Editing a minibinder against a Serratia ANR family regulator

The target is an ANR family transcriptional regulator from Serratia, possibly a single domain of it.

Target sequence: MIKIPYSEAAQRAIQHEKAEEFIQAATFWRIAESFAVKSVNQDWAATRAELCEKRHSLTERLEQLQESASERAKEAAKTKAKKKMAEALKAHIKTTSEEV

Starting design: DDELEELEEGLELVEDIQEQTKDQIKKQIKILKKLLKELEAEEEDEEEKKELKEEAKLTMEDIIELAKQLKRLQKIANKLKKLKKKEKEDEEDD

Computed backbone of the complex, before any changes:
Amino acid sequence: MIKIPYSEAAQRAIQHEKAEEFIQAATFWRIAESFAVKSVNQDWAATRAELCEKRHSLTERLEQLQESASERAKEAAKTKAKKKMAEALKAHIKTTSEEV
Amino acid sequence: DDELEELEEGLELVEDIQEQTKDQIKKQIKILKKLLKELEAEEEDEEEKKELKEEAKLTMEDIIELAKQLKRLQKIANKLKKLKKKEKEDEEDD
């Protein structure tokens, strides 16, 4: 039966970290944590996993914030354009009415 | 000792990972400041501005927690370097 040792799991986690694949990296660091015999290796793997998880979570939160801000800006622009169009139409109607 | 050798490879990457994480933090703070500046310039509903400001606050708290995790990582890396140095010295004395 083939075991996945701490070092093999940690090496795979490092490869994912280099590729900025932080969910996958965290997964392999958690696997390494589960196989760690020495407590310092367990602490190391847990700390690396948490770092990867936090880096991923922060990236996603900022992307969501940017998307929310972009949507708000688009709606504000539409509202401003509608107001300008309405004002132009009122001016046009007034001018046409006075000619008659 | 396989665990020690793979840990040594991870230690060599620690400065790279910390630099990448610090760069991420710097970029995200800059983006967050830009969004907040643009929000203050808008004539939009104050309640919508408050909601976006609260989300920005939560994002800043996540940045702070990431920076704390970097400090924890460095502490463990330093502990491991000391343990490796001590283990090597004990072998030479024998």
């Amino acid at each position: 039966m083939i075991k996945i040792p701490y070092s093999e799991a940690a090496q795979r986690a490092i490869q994912h970290e280099k590729a900025e694949e932080f969910i996958q990296a965290a997964t392999f660091w958690r696997i390494a944590e589960s196989f760690a015999v020495k407590s310092v290796n367990q602490d190391w793997a847990a700390t690396r996993a948490e770092l990867c998880e936090k880096r991923h979570s922060l990236t996603e939160r900022l992307e969501q914030l940017q998307e929310s801000a972009s949507e708000r800006a688009k709606e504000a622009a539409k509202t401003k354009a509608k107001k300008k169009m309405a004002e132009a139409l009122k001016a046009h109607i007034k001018t046409t009415s006075e000619e008659v | 000792d396989d665990e020690l050798e793979e840990l040594e490879e991870g230690l060599e990457l620690v400065e790279d990972i910390q630099e990448q994480t610090k760069d991420q933090i710097k970029k995200q703070i800059k983006i967050l400041k830009k969004l907040l500046k643009e929000l203050e310039a808008e004539e939009e509903d104050e309640e919508e501005k408050k909601e976006l400001k609260e989300e920005a606050k939560l994002t800043m708290e996540d940045i702070i927690e990431l920076a704390k995790q970097l400090k924890r990582l460095q502490k463990i890396a330093n502990k491991l370097k000391k343990l490796k140095k001590k283990e090597k010295e004990d072998e030479e004395d024998d």

This 94-residue minibinder lays two helices against a helical face of the target. Helix 1 runs past the target's Ile14, Arg55 and Leu62, while helix 2 follows its Arg72, Arg61, Leu51 and Trp44. Every structure here, and every gain, loss or tie, is a computed estimate rather than a measurement. Each mutant is made from the best design so far and compared with it.

1. Problem: Binder Leu66, in helix 2, rests against target Lys54 and Arg55. What does p.Leu66Tyr do to predicted affinity? Solution: It reduces it, and the edit is dropped. No reliable binding arrangement emerges. The larger, rigid ring may fit poorly against the long stems of those basic side chains.

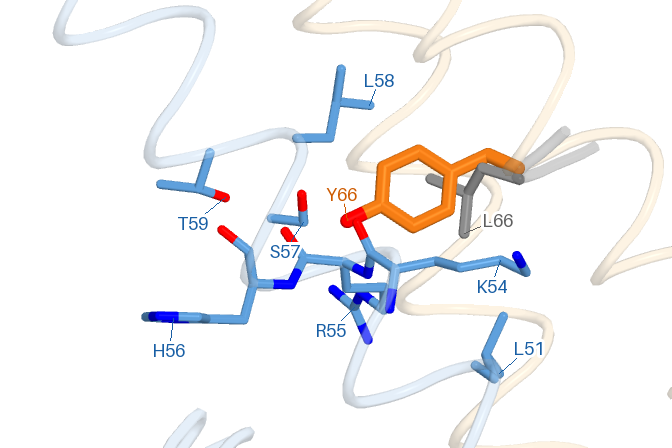
The edit p.Leu66Tyr, overlaid on the earlier pose near target Lys54 and Arg55, with the old side chain gray, the new one orange and target residues blue. Only one of the repeated predictions is pictured each time, with dashes for its possible hydrogen bonds; the description keeps to bonds found in a majority of the models.

2. Problem: Binder Gln24, in helix 1, hydrogen-bonds to target Thr59 and to Arg55, including its backbone. Does p.Gln24His outperform the best design so far in predicted binding? Solution: No, it underperforms and is set aside. His24 only grazes target Arg55, Leu58 and Thr59. Its ring probably cannot reproduce the bonds of glutamine's flexible amide.

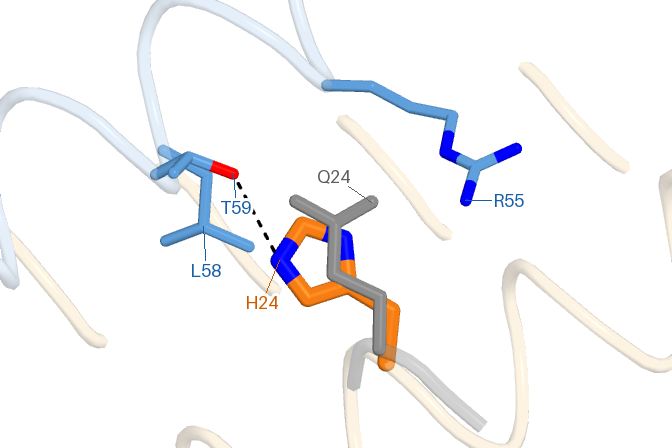
The edit p.Gln24His beside target Arg55, Leu58 and Thr59.

3. Problem: In binder helix 2, Leu58 brushes target Arg61 and Asp62 forms a salt bridge with it. True or false: p.Leu58Lys with p.Asp62Glu leaves predicted binding about equal? Solution: False; it is far worse, with no dependable pose, and both edits are discarded. Lysine might repel the arginine, or the longer acid might misplace the bridge.

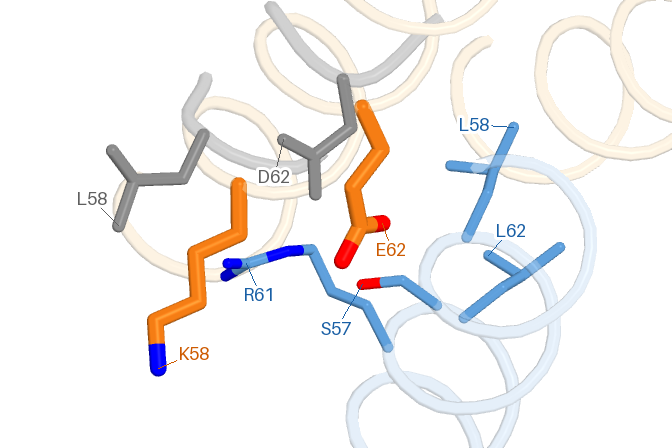
The edits p.Leu58Lys and p.Asp62Glu, overlaid on the earlier pose near target Leu58 and Arg61.

4. Problem: Binder Ile17 (helix 1) lightly touches target Glu17, Arg48, Leu51 and Arg55, and binder Ala56 (helix 2) skims target Leu65. With p.Ile17Glu and p.Ala56Met, is the binder predicted to hold on as well? Solution: No, much less well, so neither stays. Its placement becomes uncertain. A partly buried charge or methionine's extra bulk could be responsible.

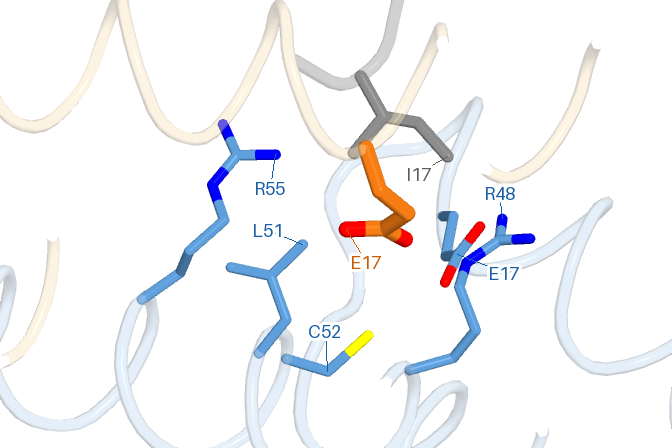
The edit p.Ile17Glu, overlaid on the earlier pose near target Glu17, Arg48, Leu51 and Arg55.

5. Problem: In binder helix 2, Glu48 just reaches target Arg72, while Leu66 lies on target Lys54 and Arg55. Predicted gain, loss or no change from p.Glu48Gln with p.Leu66Phe? Solution: Loss, and the pair is dropped. The complex cannot be modelled reliably. The result echoes tyrosine at 66, suggesting that rings fit badly there, although the missing charge may also matter.

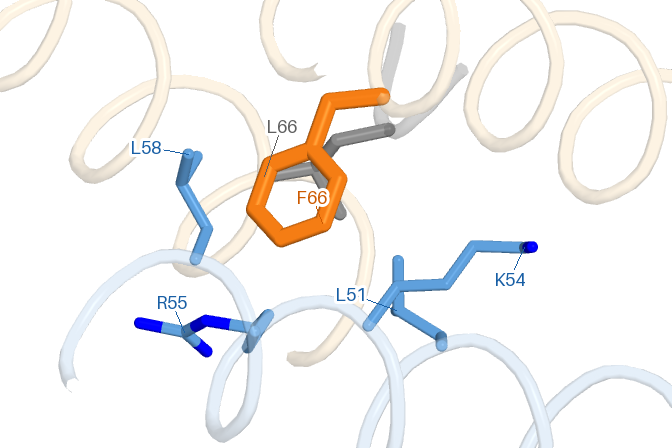
The edit p.Leu66Phe, overlaid on the earlier pose near target Lys54, Arg55 and Leu58.

6. Problem: In binder helix 2, Leu52 leans on target Arg72 and Glu65 grazes target Lys54. Is predicted binding gained or reduced with p.Leu52Glu and p.Glu65Asp? Solution: Neither; it is about unchanged, and the starting design stays. The binder shifts, Glu52 keeps only slight contact with target Arg72, and Asp65 forms a salt bridge with target Arg61. Gains and losses may cancel.

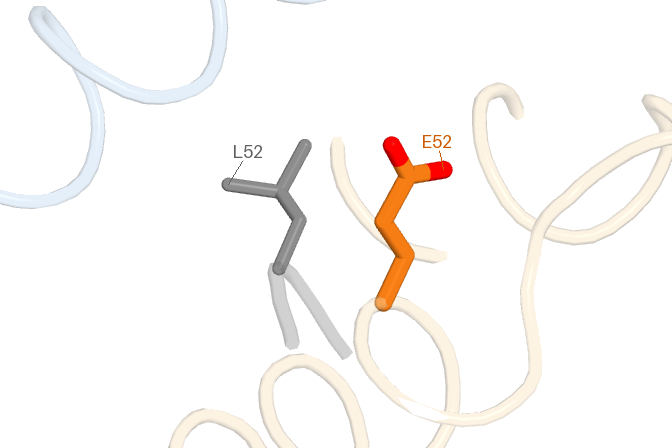
The edit p.Leu52Glu, with the old binder overlaid on the new pose and no target residue close enough to draw.

7. Problem: Binder Gln24 hydrogen-bonds to target Arg55 and Thr59. What does p.Gln24Arg do to predicted affinity? Solution: It reduces it sharply and is discarded. No trustworthy pose remains. Like histidine, arginine probably fails to replace the amide's bonds, and it also brings positive charge beside target Arg55.

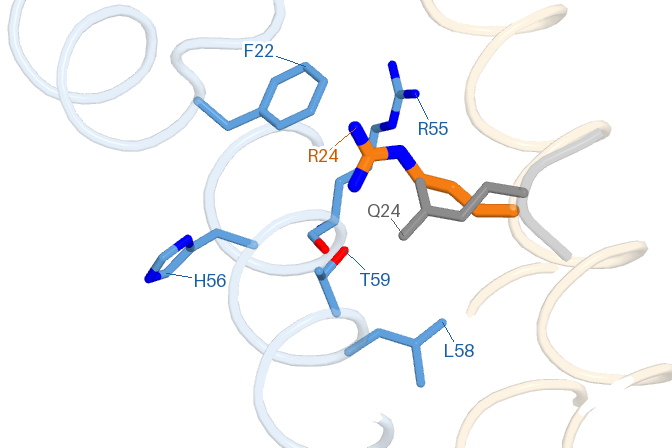
The edit p.Gln24Arg, overlaid on the earlier pose near target Arg55 and Thr59.

8. Problem: In binder helix 2, Asp62 pairs with target Arg61, and Leu73 nestles against target Trp44, Thr47 and Arg48. Does p.Asp62Leu with p.Leu73Met outperform the best design so far in predicted binding? Solution: No, it falls far short, and neither edit is kept. The pose is unresolved. Leucine cannot form the salt bridge, a plausible cause, but methionine's share is unknown.

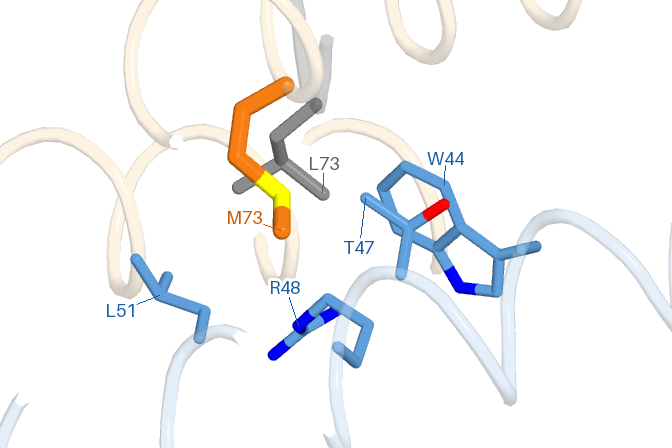
The edit p.Leu73Met, overlaid on the earlier pose near target Trp44, Thr47 and Arg48.

9. Problem: Binder Glu48 makes only glancing contact with target Arg72. True or false: p.Glu48Met leaves predicted binding about equal? Solution: False; it is much worse, and the edit is dropped. The mutant finds no convincing pose. Both replacements tried here remove an acid, so attraction to target Arg72 may matter more than the faint contact suggests.

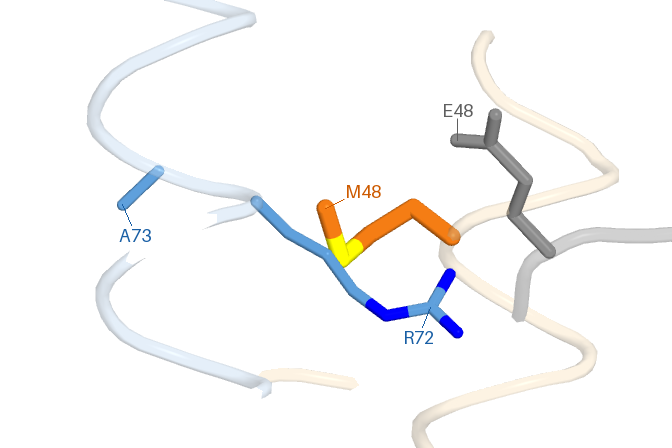
The edit p.Glu48Met, overlaid on the earlier pose near target Arg72 and Ala73.

10. Problem: Binder Glu6, early in helix 1, sits against target Ser7. Is p.Glu6Ile predicted to hold onto the target as well? Solution: No, far less well, and it is set aside. Where the binder sits becomes unclear. A hydrophobic side chain may suit this polar spot poorly, though one small contact hardly explains such a loss.

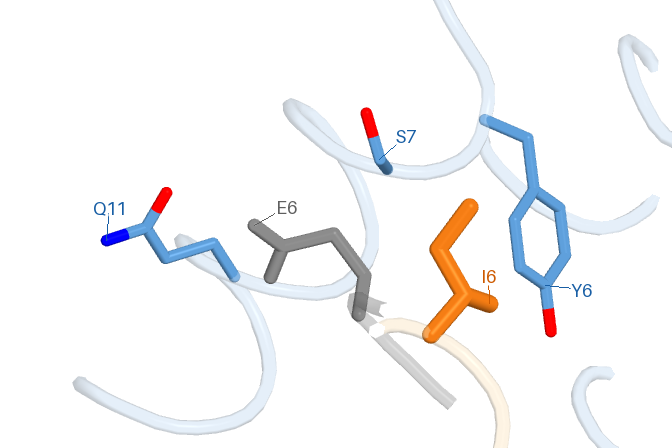
The edit p.Glu6Ile, overlaid on the earlier pose near target Tyr6, Ser7 and Gln11.

11. Problem: Binder Leu83, late in helix 2, rests on target Val40. Predicted gain, loss or no change from p.Leu83Phe? Solution: Gain, making this the best design so far. Phe83 has no lasting contact with the target. Elsewhere, binder Gln28 gains a hydrogen bond to target Thr59 and binder Glu55 meets target Leu65, while other contacts disappear. The benefit may be indirect; the contacts do not explain it.

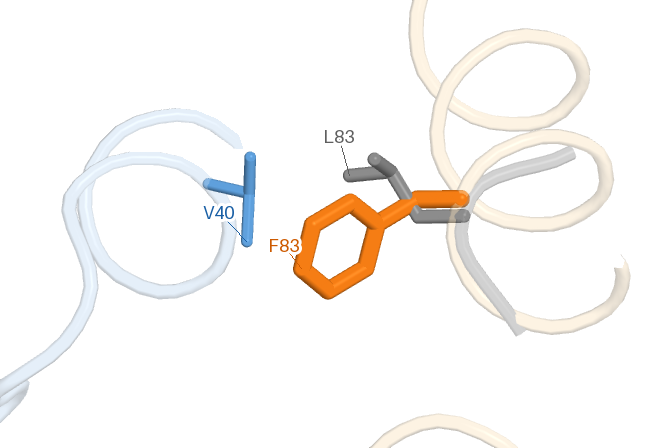
The edit p.Leu83Phe with target Val40.

12. Problem: In helix 1 of the Phe83 design, Ile17 now rests on target Glu17, and Ile31 on target Leu62 and Gln66. Is predicted binding gained or reduced with p.Ile17Asn and p.Ile31Val? Solution: Neither; it is roughly unchanged, and the edits are not kept. Val31 retains both partners, Asn17 makes only light contacts, and binder Gln20 gains a hydrogen bond to target Arg55. These smaller, uncharged residues seem tolerated together.

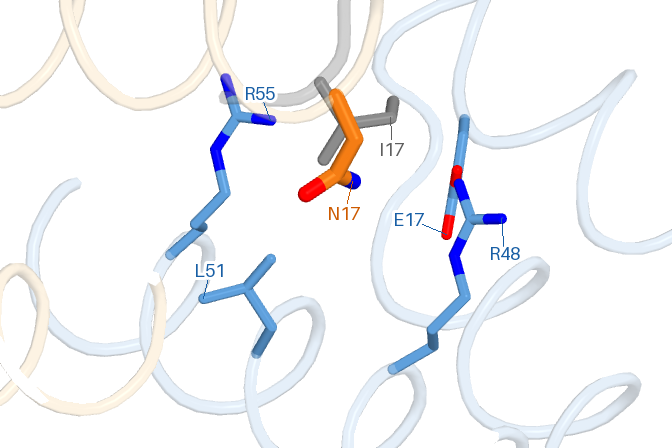
The edit p.Ile17Asn among target Glu17, Arg48, Leu51 and Arg55.

13. Problem: In binder helix 1, Glu6 lies against target Tyr6 and Ser7, and Glu9 hydrogen-bonds to target Gln11. What do p.Glu6Phe and p.Glu9Ser do to predicted affinity? Solution: They reduce it and are dropped. Phe6 reaches target Tyr6, Ala10, Trp29 and Trp44, but Ser9 loses its hold. The binder shifts, giving up some contacts with target Arg55, which may outweigh the new aromatic packing.

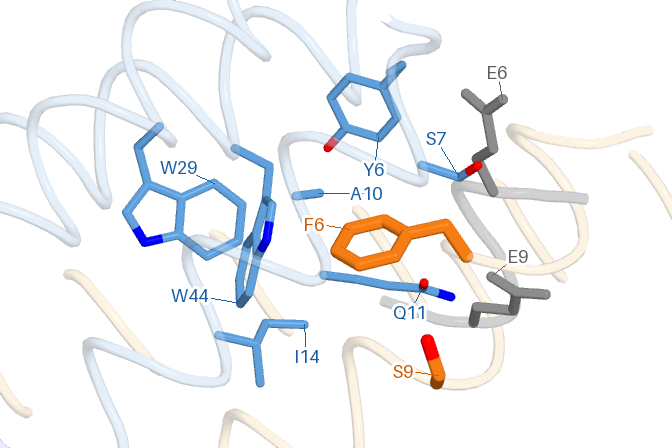
The edits p.Glu6Phe and p.Glu9Ser near target Tyr6, Gln11, Trp29 and Trp44.

14. Problem: Binder Arg72, in helix 2, hydrogen-bonds to target Thr47 and forms a salt bridge with target Glu50. Does p.Arg72Val outperform the best design so far in predicted binding? Solution: No, it underperforms greatly and is discarded. Val72 keeps no persistent contact, and hydrogen bonds from helix 1 vanish too. The arginine's reach and charge probably help anchor the binder.

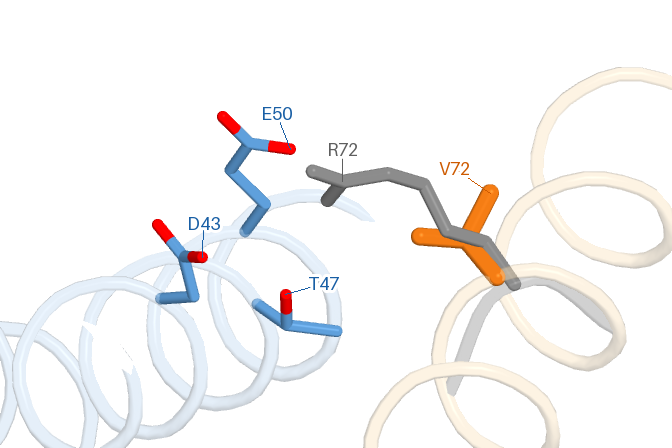
The edit p.Arg72Val near target Asp43, Thr47 and Glu50.

15. Problem: Binder Gly10 (helix 1) scarcely meets target Ile14, Trp44 and Arg48, while binder Leu73 (helix 2) lies against target Trp44, Thr47 and Arg48. True or false: p.Gly10Arg with p.Leu73Asn leaves predicted binding about equal? Solution: False; it improves, and both edits join Phe83 in the best design so far. Arg10 lies along target Trp44 and hydrogen-bonds to target Tyr6 and Asn41, while Asn73 hydrogen-bonds to target Arg48. Arginine seems to fill space that glycine leaves empty, but neither edit can be credited alone.

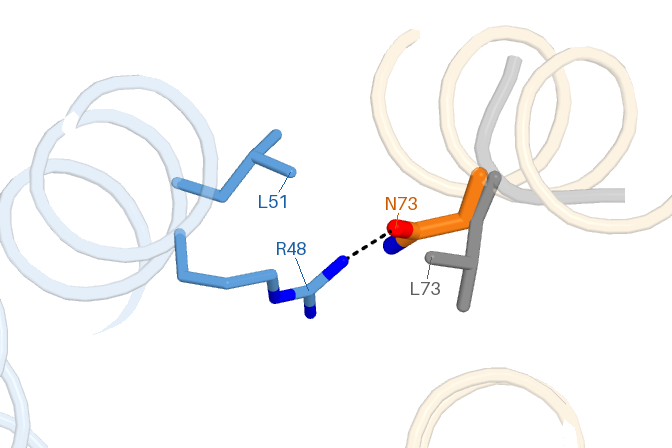
The edit p.Leu73Asn near target Arg48 and Leu51, with the old binder overlaid on the new pose.

16. Problem: Binder Glu12 (helix 1) has no regular target partner, and binder Glu65 (helix 2) now rests on target Leu58. With p.Glu12Tyr and p.Glu65Arg, is the binder predicted to hold on as well? Solution: No, far less well, so both are dropped. No credible pose results. Reversing the charge near target Lys54 may cause repulsion, though tyrosine could contribute.

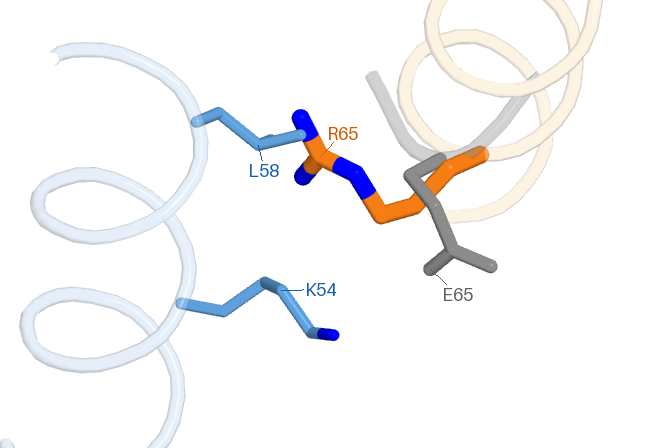
The edit p.Glu65Arg, overlaid on the earlier pose near target Lys54 and Leu58.

17. Problem: Binder Leu52, in helix 2, leans on target Arg72. Predicted gain, loss or no change from p.Leu52Met? Solution: Essentially no change, so leucine stays. Met52 settles against target Ser68 and Ala69, and binder Leu39 takes up contact with target Arg72. Given the earlier tie involving glutamate, this position appears forgiving.

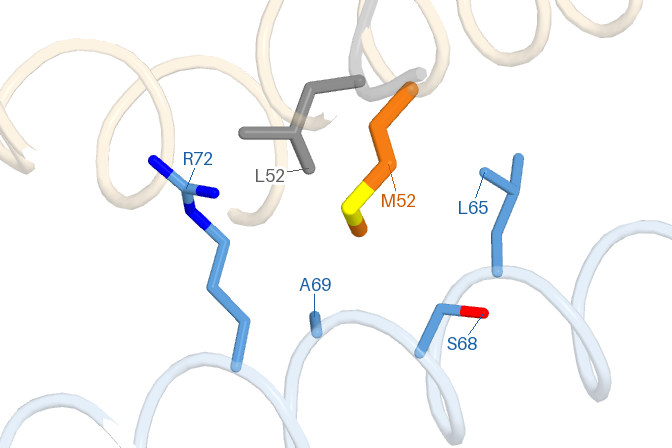
The edit p.Leu52Met near target Ser68, Ala69 and Arg72, with the old binder overlaid on the new pose.

The best design overall is mutant 15, carrying p.Gly10Arg, p.Leu73Asn and p.Leu83Phe. It is predicted to bind far better than the start, with a confidently modelled interface.

Final design: DDELEELEERLELVEDIQEQTKDQIKKQIKILKKLLKELEAEEEDEEEKKELKEEAKLTMEDIIELAKQLKRNQKIANKLKKFKKKEKEDEEDD

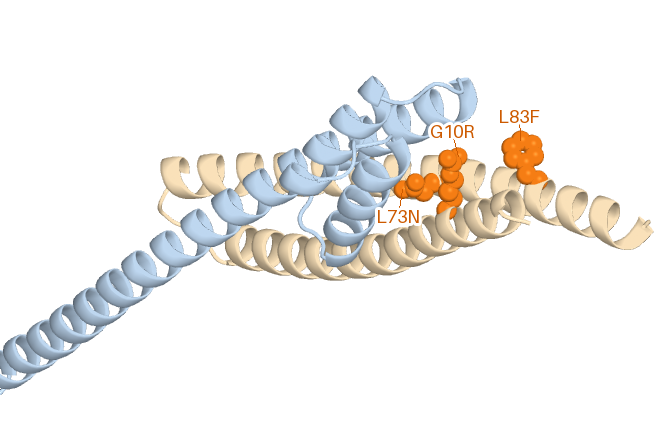
The whole final complex, with the target pale blue, the binder pale orange and side chains that differ from the start as orange spheres.

For this target, the predictions favor acids facing its arginines: binder Glu38, Glu48 and Glu55 around target Arg72, and binder Asp62 at target Arg61. Opposite target Glu50, they favor a long basic side chain, binder Arg72. Amides suit the middle of the site, where binder Gln24 bonds to target Arg55 and binder Asn73 to target Arg48. Binder Arg10, introduced together with Asn73, joins Leu13 and Val14 in covering target Trp44. Binder Leu66 supplies aliphatic packing against target Arg55 and Leu58, and phenylalanine is favored at binder position 83 for unclear reasons.

On the binder, the predictions argue against rings at 66, histidine or arginine at 24, hydrophobic replacements at 6 and 48, and valine at 72. Paired edits also suggest caution about altering Asp62 or adding positive charge at 58 or 65. Extra hydrophobic bulk is no dependable route to better predicted binding on this highly charged face.